# Shaping a minibinder against PraB

The target is PraB, a protein activator of alkane oxidation from Maricaulis, and the binder is an 85-residue minibinder. All structures and binding effects here are computed predictions, not measurements.

Target sequence: MKIKTTLMAAVFGMAATAAPALAAWPPNTNQTISGTLSLEQSIQIDCVVTVNLSIDGSGDPTITGRSFAPGSFLCGGVVSPSGTWTAAWGPGANEVTLSIGASSVLGSCFDTVVADFNHTTNTLTFNNVTVSGTPSDCYVDGSLS

Starting design: NNNMNPYERKIMSKLEGLKILASFLKEKHEAGEISKDDFKELLNLIIDTYKDTVREARDVDEEDIKEAIEEVKEMIEELKELLRQ

Backbone model:
């Protein structure tokens, strides 16, 4: 006679919390990242872009401030950031999804885009990224760190 | 409002952007709201972009683009005269 052994499934000891896969901005900090970005809508200019981040205990970023400055003297006065800017990790491990936009006498743009993130340098890179706009699209190229 | 192809539409968009910037520069100058150094910087941007745009348009046979090229040229010459004053 075959003995049927039914093992009671033990309560899972722990679903381990997802270990942090990669280094990033330190949790529970405020960060300021900046760099010169190429901004183009019909005409291309270079602006110093500054983004303030609040990093929560889970390492999730919230954009708390944004500004454009010279570079070009047009930055800040003629070309300015617009809309609510957001940042979130993903979709890939080395990516950040951002909502970003700008406004000028030439028009406006605002869209959700993906930038590359370097976990060694905490650098956010836009590789000629298209930001949908009116009357034409905007293009962003450069890095913030 | 043209039946331009996508390449011609891009060129026309650049020319319209240049008109807007040239008008903005003139308005800031007239209002006394721009330094001479900033005036020169924006004027140089307009000139450099204009030259590139004309090069891109060298084989385009579209009347509205030809008219826009001449209009931007006239605006640039007016701005150069303002700089010399």
């Amino acid at each position: 006679m075959k003995i049927k052994t039914t093992l009671m499934a033990a309560v899972f000891g722990m679903a381990a919390t997802a270990a942090p896969a990669l280094a990033a901005w330190p949790p529970n900090t405020n960060q300021t990242i900046s760099g010169t970005l190429s901004l183009e809508q019909s005409i291309q200019i270079d602006c110093v872009v500054t983004v303030n981040l609040s990093i929560d205990g889970s390492g999730d970023p919230t954009i708390t401030g944004r500004s454009f400055a010279p570079g070009s003297f047009l930055c800040g006065g003629v070309v300015s950031p617009s809309g609510t800017w957001t940042a979130a990790w993903g979709p890939g491990a080395n990516e950040v999804t951002l909502s970003i936009g700008a406004s000028s006498v030439l028009g406006s743009c605002f869209d959700t885009v993906v930038a590359d993130f370097n976990h060694t340098t905490n650098t956010l890179t836009f590789n000629n990224v298209t930001v949908s706009g009116t009357p034409s699209d905007c293009y962003v190229d450069g890095s913030l760190s | 409002n043209n039946n331009m192809n996508p390449y011609e539409r891009k060129i026309m968009s650049k020319l319209e952007g240049l008109k807007i910037l040239a008008s903005f520069l003139k308005e800031k100058h007239e209002a006394g709201e721009i330094s001479k150094d900033d005036f020169k910087e924006l004027l140089n941007l307009i000139i450099d972009t204009y030259k590139d745009t004309v090069r891109e348009a060298r084989d385009v046979d579209e009347e509205d683009i030809k008219e826009a090229i001449e209009e931007v040229k006239e605006m640039i010459e007016e701005l150069k005269e303002l700089l010399r004053q």

The starting design meets the target with two helices. On the first, binder Ser13 hydrogen-bonds to target Ser42, Leu18 and Leu21 rest against target Ile43, Ile20 and Leu21 reach target Leu106, and Ile20 and Phe24 meet target Val105 and Val78, respectively. Binder Ile34, in a loop, joins Asp38, Glu41 and Leu42 of the second helix around target Phe73. Binder Leu42 also touches target Leu74, and binder Leu45 touches target Ile43. Of these target residues, Ile43 lies in a strand and the rest in loops.

Each design below adds one mutation to the parent sequence, meaning the best design up to that point.

## S13A

Is the S13A design predicted to be the better binder? No, it is predicted to be worse. Alanine lacks the hydroxyl of binder Ser13 and loses the hydrogen bond to target Ser42. Binder Thr49 gains contact with target Ile43, but apparently this does not compensate.

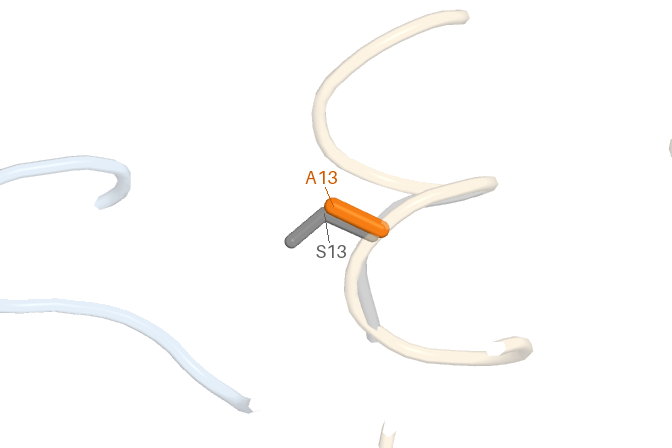
S13A with the old binder laid onto the new pose, old side chain gray and new orange; target residues, blue in these close-ups, are too distant to be drawn. Dashes in these pictures mark polar contacts in a single prediction; the text goes by what most predictions agree on, which may be fewer bonds.

## E41R

Is predicted binding stronger or weaker with E41R? Neither; it is about equal. Glutamate and arginine at this second-helix position both lie against target Phe73, suggesting that the ring meets their carbon stems and cares little about charge. The parent sequence stays.

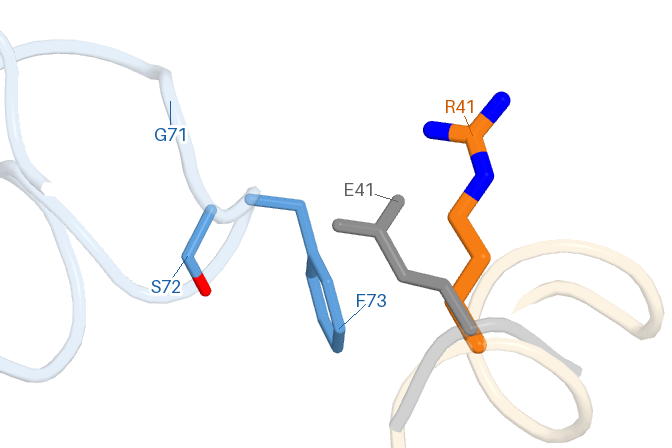
E41R beside target Gly71, Ser72 and Phe73.

## F24I

True or false: F24I changes predicted binding very little. False; it deteriorates sharply. Binder Phe24 reaches target Val78, whereas the isoleucine design has no reliable placement on the target. A shorter, branched side chain probably cannot span the same gap.

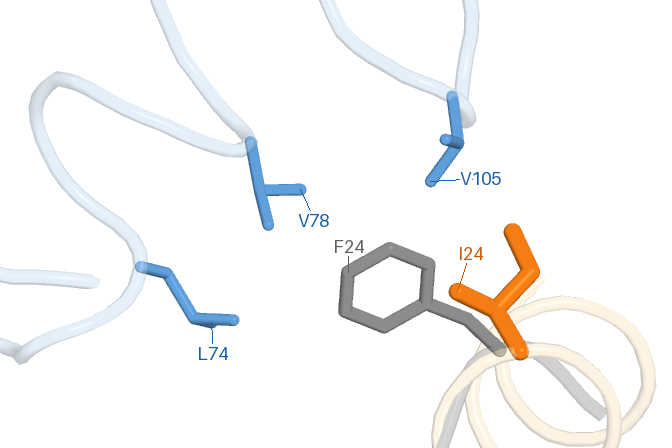
F24I laid onto the parent's pose, with target Leu74, Val78 and Val105.

## I20M

Would I20M make the binder hold the target any differently? Yes, more weakly, by prediction. Binder Ile20 nestles against target Val105 and Leu106, and with methionine the binding arrangement becomes uncertain. Both are hydrophobic, so isoleucine's compact, less flexible shape may be what suits this spot.

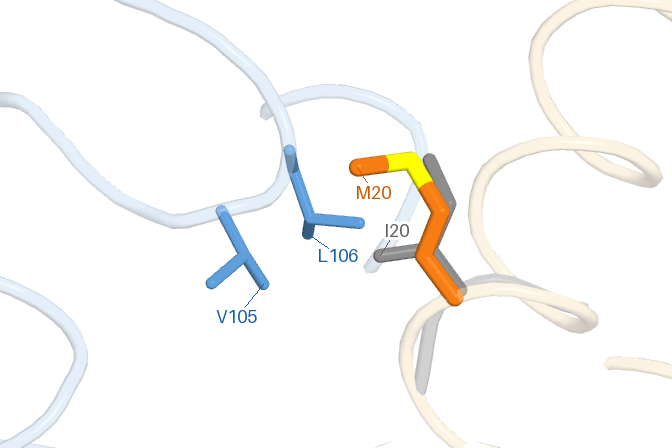
I20M near target Val105 and Leu106.

## K14D

If K14D were the only difference from the parent sequence, would predicted binding remain the same? No, it would fall steeply. Binder Lys14, on the first helix, only grazes target Ser42 and Ile43, yet aspartate leaves the complex without a dependable pose. Lost length or reversed charge could be responsible.

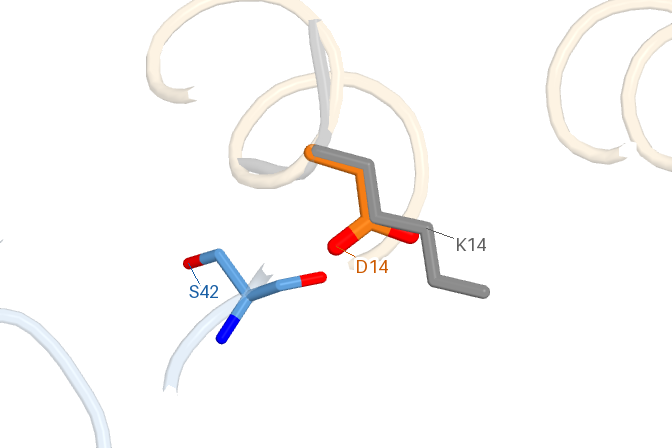
K14D laid onto the parent's pose, with target Ser42.

## K14Y

Is K14Y expected to give the better binder? No, a much worse one. Tyrosine replaces the flexible, charged lysine beside target Ser42 and Ile43 with a neutral ring, and no convincing complex emerges. Bulk alone seems to be no substitute.

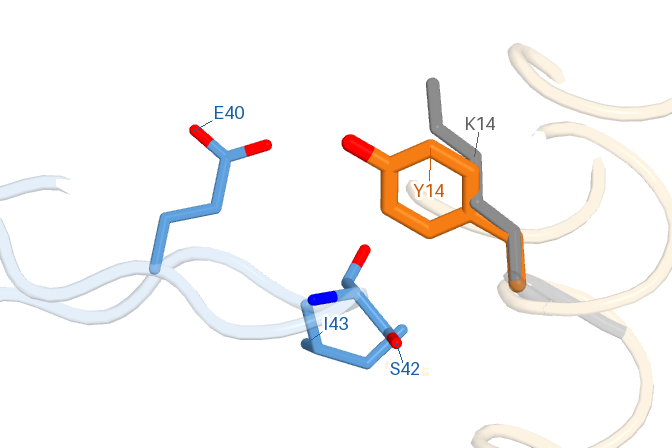
K14Y laid onto the parent's pose, with target Glu40, Ser42 and Ile43.

## K14G

Stronger or weaker: which describes the K14G design? Far weaker, in the prediction. Glycine removes the side chain that brushes target Ser42 and Ile43, and the pose is again unresolved. It may loosen the helix, and like aspartate and tyrosine it gives up the positive charge.

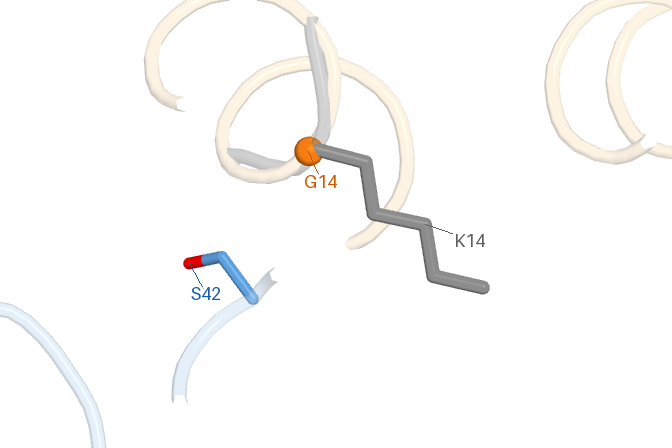
K14G laid onto the parent's pose, with target Ser42.

## L42F

True or false: L42F leaves computed binding nearly unchanged. False; it improves. Phenylalanine keeps the leucine's contacts with target Phe73 and Leu74, while binder Leu45, a turn along the second helix, now also meets Leu74. The larger ring plausibly fills this hydrophobic patch better. L42F joins the parent sequence.

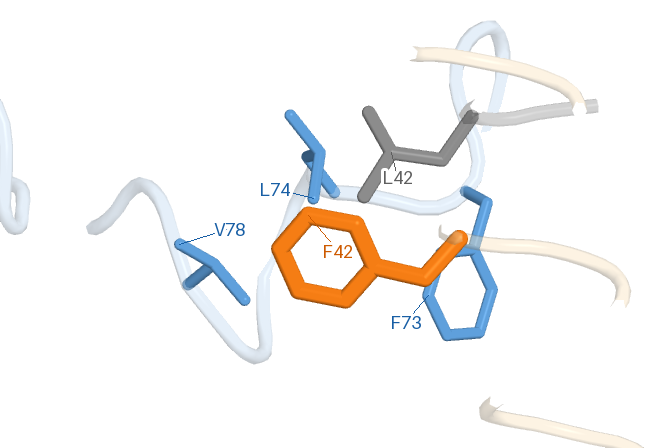
L42F among target Phe73, Leu74 and Val78.

## D38K

Would D38K alter how well the binder is predicted to bind? Yes, it would bind more weakly. Binder Asp38 now only skims target Phe73, and lysine does the same, so the contacts do not explain the loss.

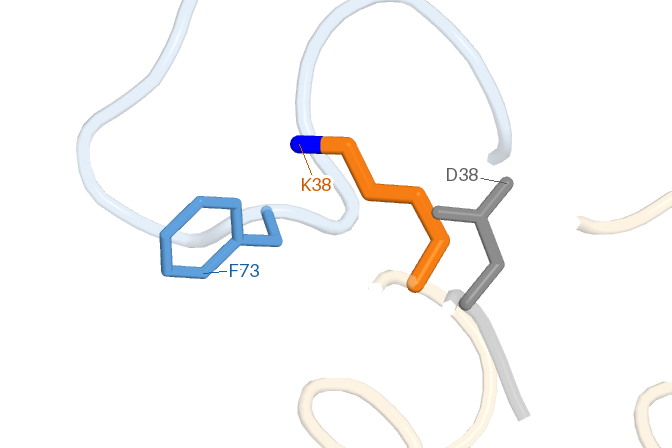
D38K beside target Phe73.

## K14M

With K14M as the only change, would predicted binding hold steady? No, it would drop greatly. Methionine presses against target Ser42 and Leu106, where lysine lightly touches Ser42 and Ile43, and the binder shifts. Binder Leu21, Ile34 and Leu45 gain target Val105, Phe73 and Ile43, respectively, but binder Leu18 and Leu21 lose Ile43, and Ile20 loses Leu106. Methionine is roughly lysine's length, which points to the missing charge as the problem.

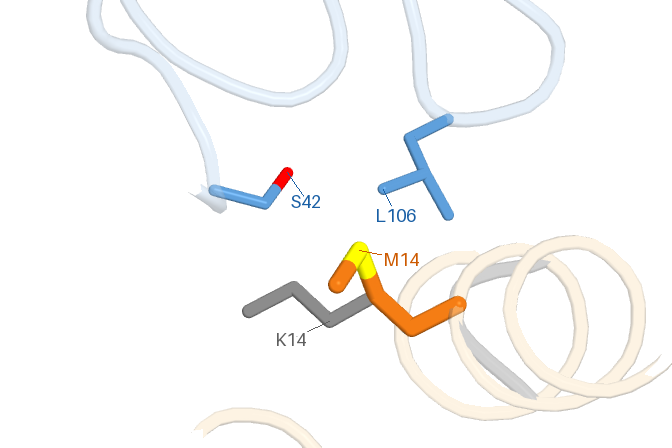
K14M with the old binder laid onto the new pose, near target Ser42 and Leu106.

## G17L

Does G17L make a better predicted binder? No, a far poorer one. Binder Gly17, on the first helix, sits just off target Ser42, Ile43 and Leu106, and with leucine the binder finds no trustworthy position. Glycine probably permits a close approach that a bulky side chain blocks.

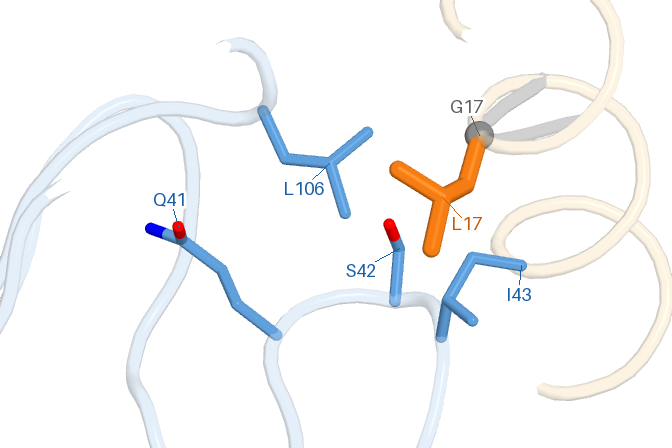
G17L laid onto the parent's pose, with target Gln41, Ser42, Ile43 and Leu106.

## T49V

Is the T49V design modelled as stronger or weaker? Much weaker. Exchanging a hydroxyl for a methyl on the second helix turns a glancing touch on target Ile43 into a firm one, but the pose moves. Binder Leu21 gains target Val105 and Ile34 gains Phe73, while binder Leu18 and Leu21 leave Ile43 and Ile20 leaves Leu106. As with K14M, the added hydrophobic contact seems to cost the first helix its seating.

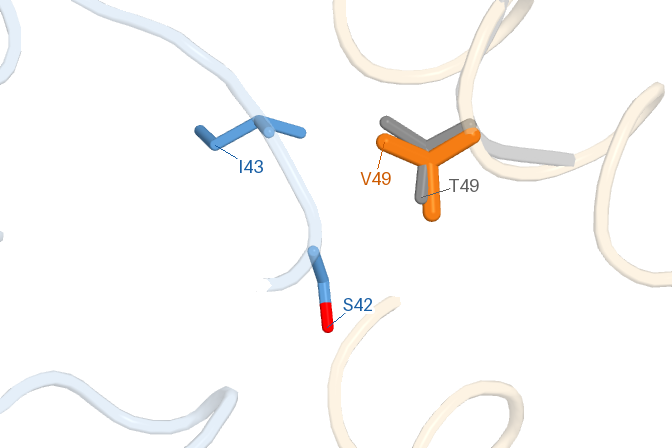
T49V with the old binder laid onto the new pose, near target Ser42 and Ile43.

## F24I with L42F present

True or false: in the current parent sequence, F24I makes little difference to predicted binding. False; binding is far worse. Binder Phe24 here leans on target Val105, and isoleucine once more yields no credible pose. The ring's reach appears to matter in both backgrounds.

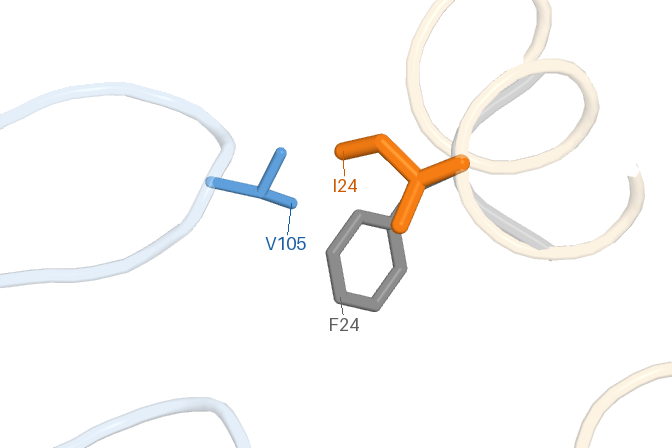
F24I laid onto the parent's pose, with target Val105.

## K14R

Would the K14R design bind any differently from the parent sequence? Yes, it is predicted to bind more strongly. Arginine, like lysine, only brushes target Ser42 and Ile43. Elsewhere, binder Ile34 gains target Phe73, Phe42 gains target Val78 and Leu45 gains target Ile45, while Glu41 loses Phe73. Arginine is the only replacement tried here that keeps a positive charge, so that charge likely matters, though no salt bridge is evident. K14R is carried forward.

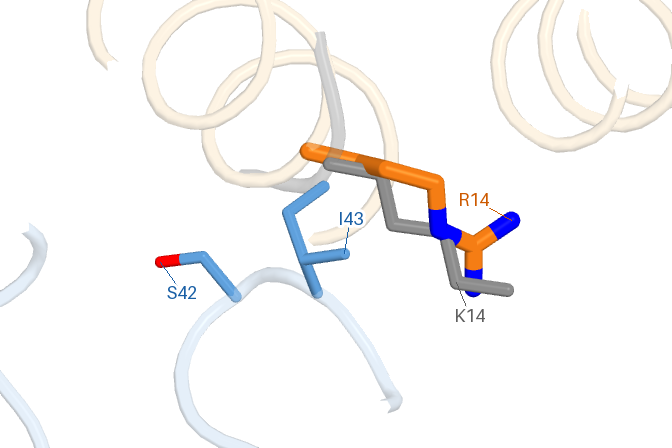
K14R beside target Ser42 and Ile43.

## L45F

If L45F were the sole change, would computed binding stay the same? No, it would increase. Binder Leu45 contacts target Ile45 and Leu74; phenylalanine keeps both and adds target Ile43. Binder Phe24 also regains target Val78, and Glu41 regains Phe73. The ring seems broad enough to bridge the target's strand and neighboring loop. L45F enters the parent sequence.

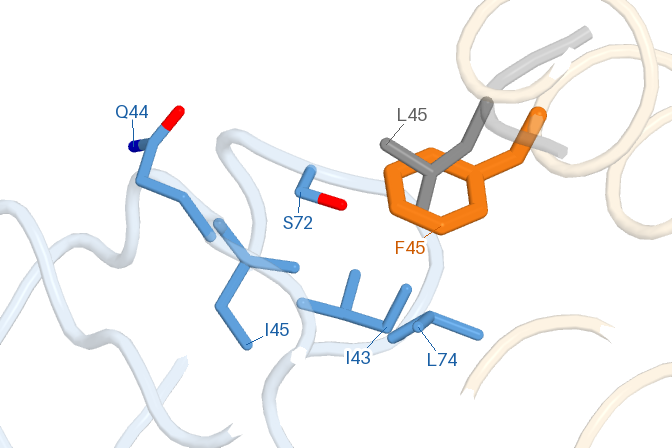
L45F among target Ile43, Gln44, Ile45, Ser72 and Leu74.

## L21R

Is the L21R design the better binder in the prediction? No, it is much worse. Binder Leu21 sits against target Ile43 and Leu106, and arginine leaves the docking in doubt. Burying a charge among these hydrophobic side chains is probably costly.

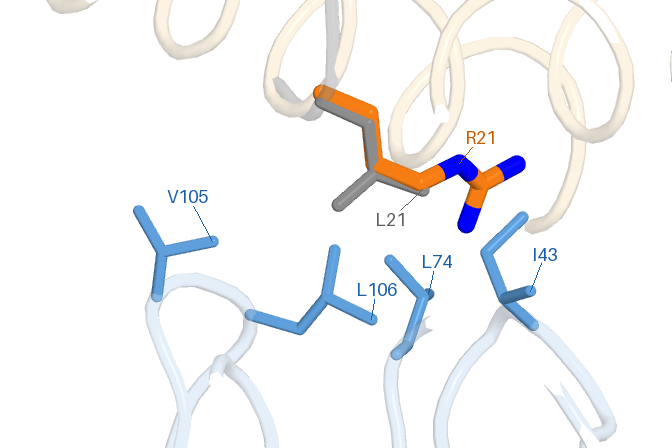
L21R laid onto the parent's pose, with target Ile43, Leu74, Val105 and Leu106.

## K19M

Stronger or weaker with K19M? Neither; predicted binding is about level. This first-helix position makes no lasting target contact as lysine or methionine. Binder Phe24 loses target Val78, with little apparent consequence, and the mutation is not kept.

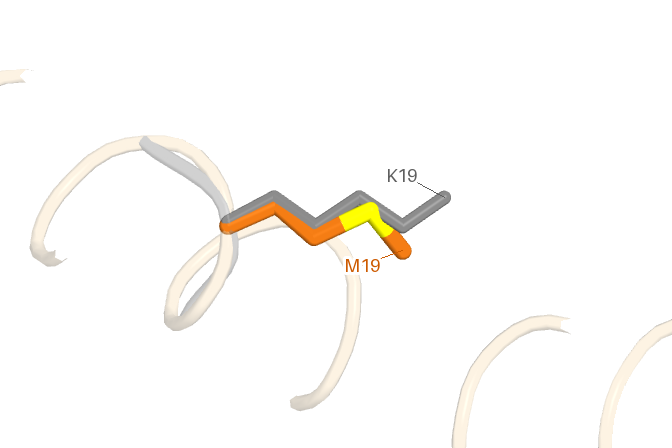
K19M, with no target residue near enough to be drawn.

## The resulting design

The best design combines K14R, L42F and L45F. It is predicted to bind far better than the starting design, with a confidently modelled interface.

Final sequence: NNNMNPYERKIMSRLEGLKILASFLKEKHEAGEISKDDFKEFLNFIIDTYKDTVREARDVDEEDIKEAIEEVKEMIEELKELLRQ

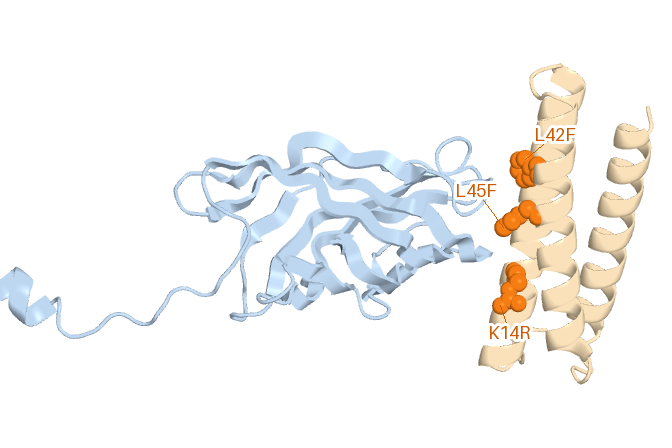
The final complex, target pale blue and binder pale orange, with side chains that differ from the start as orange spheres.

## What PraB wants from a binder

The predictions favor hydrophobic side chains fitted closely to the target's nonpolar strand and loop residues. On the binder's first helix, Leu18 and Leu21 cover target Ile43, Ile20 and Leu21 cover Leu106, and Ile20 and Phe24 meet Val105, with the ring also reaching Val78. On the second helix, phenylalanine is preferred to leucine at both 42 and 45: binder Phe42 spans target Phe73, Leu74 and Val78, and binder Phe45 spans target Ile43, Ile45 and Leu74.

Around this core, the predictions favor a long, positively charged side chain at binder position 14, preferably arginine, together with Ser13, the tiny Gly17 and the polar Thr49. Binder positions 19 and 41 tolerate the replacements tried. The predictions argue against losing the charge at 14, adding bulk at 17 or burying a charge at 21, and against methionine at 20, isoleucine at 24, lysine at 38 and valine at 49. An added hydrophobic contact is not favored when it comes with the first helix slipping from its place on target Ile43 and Leu106.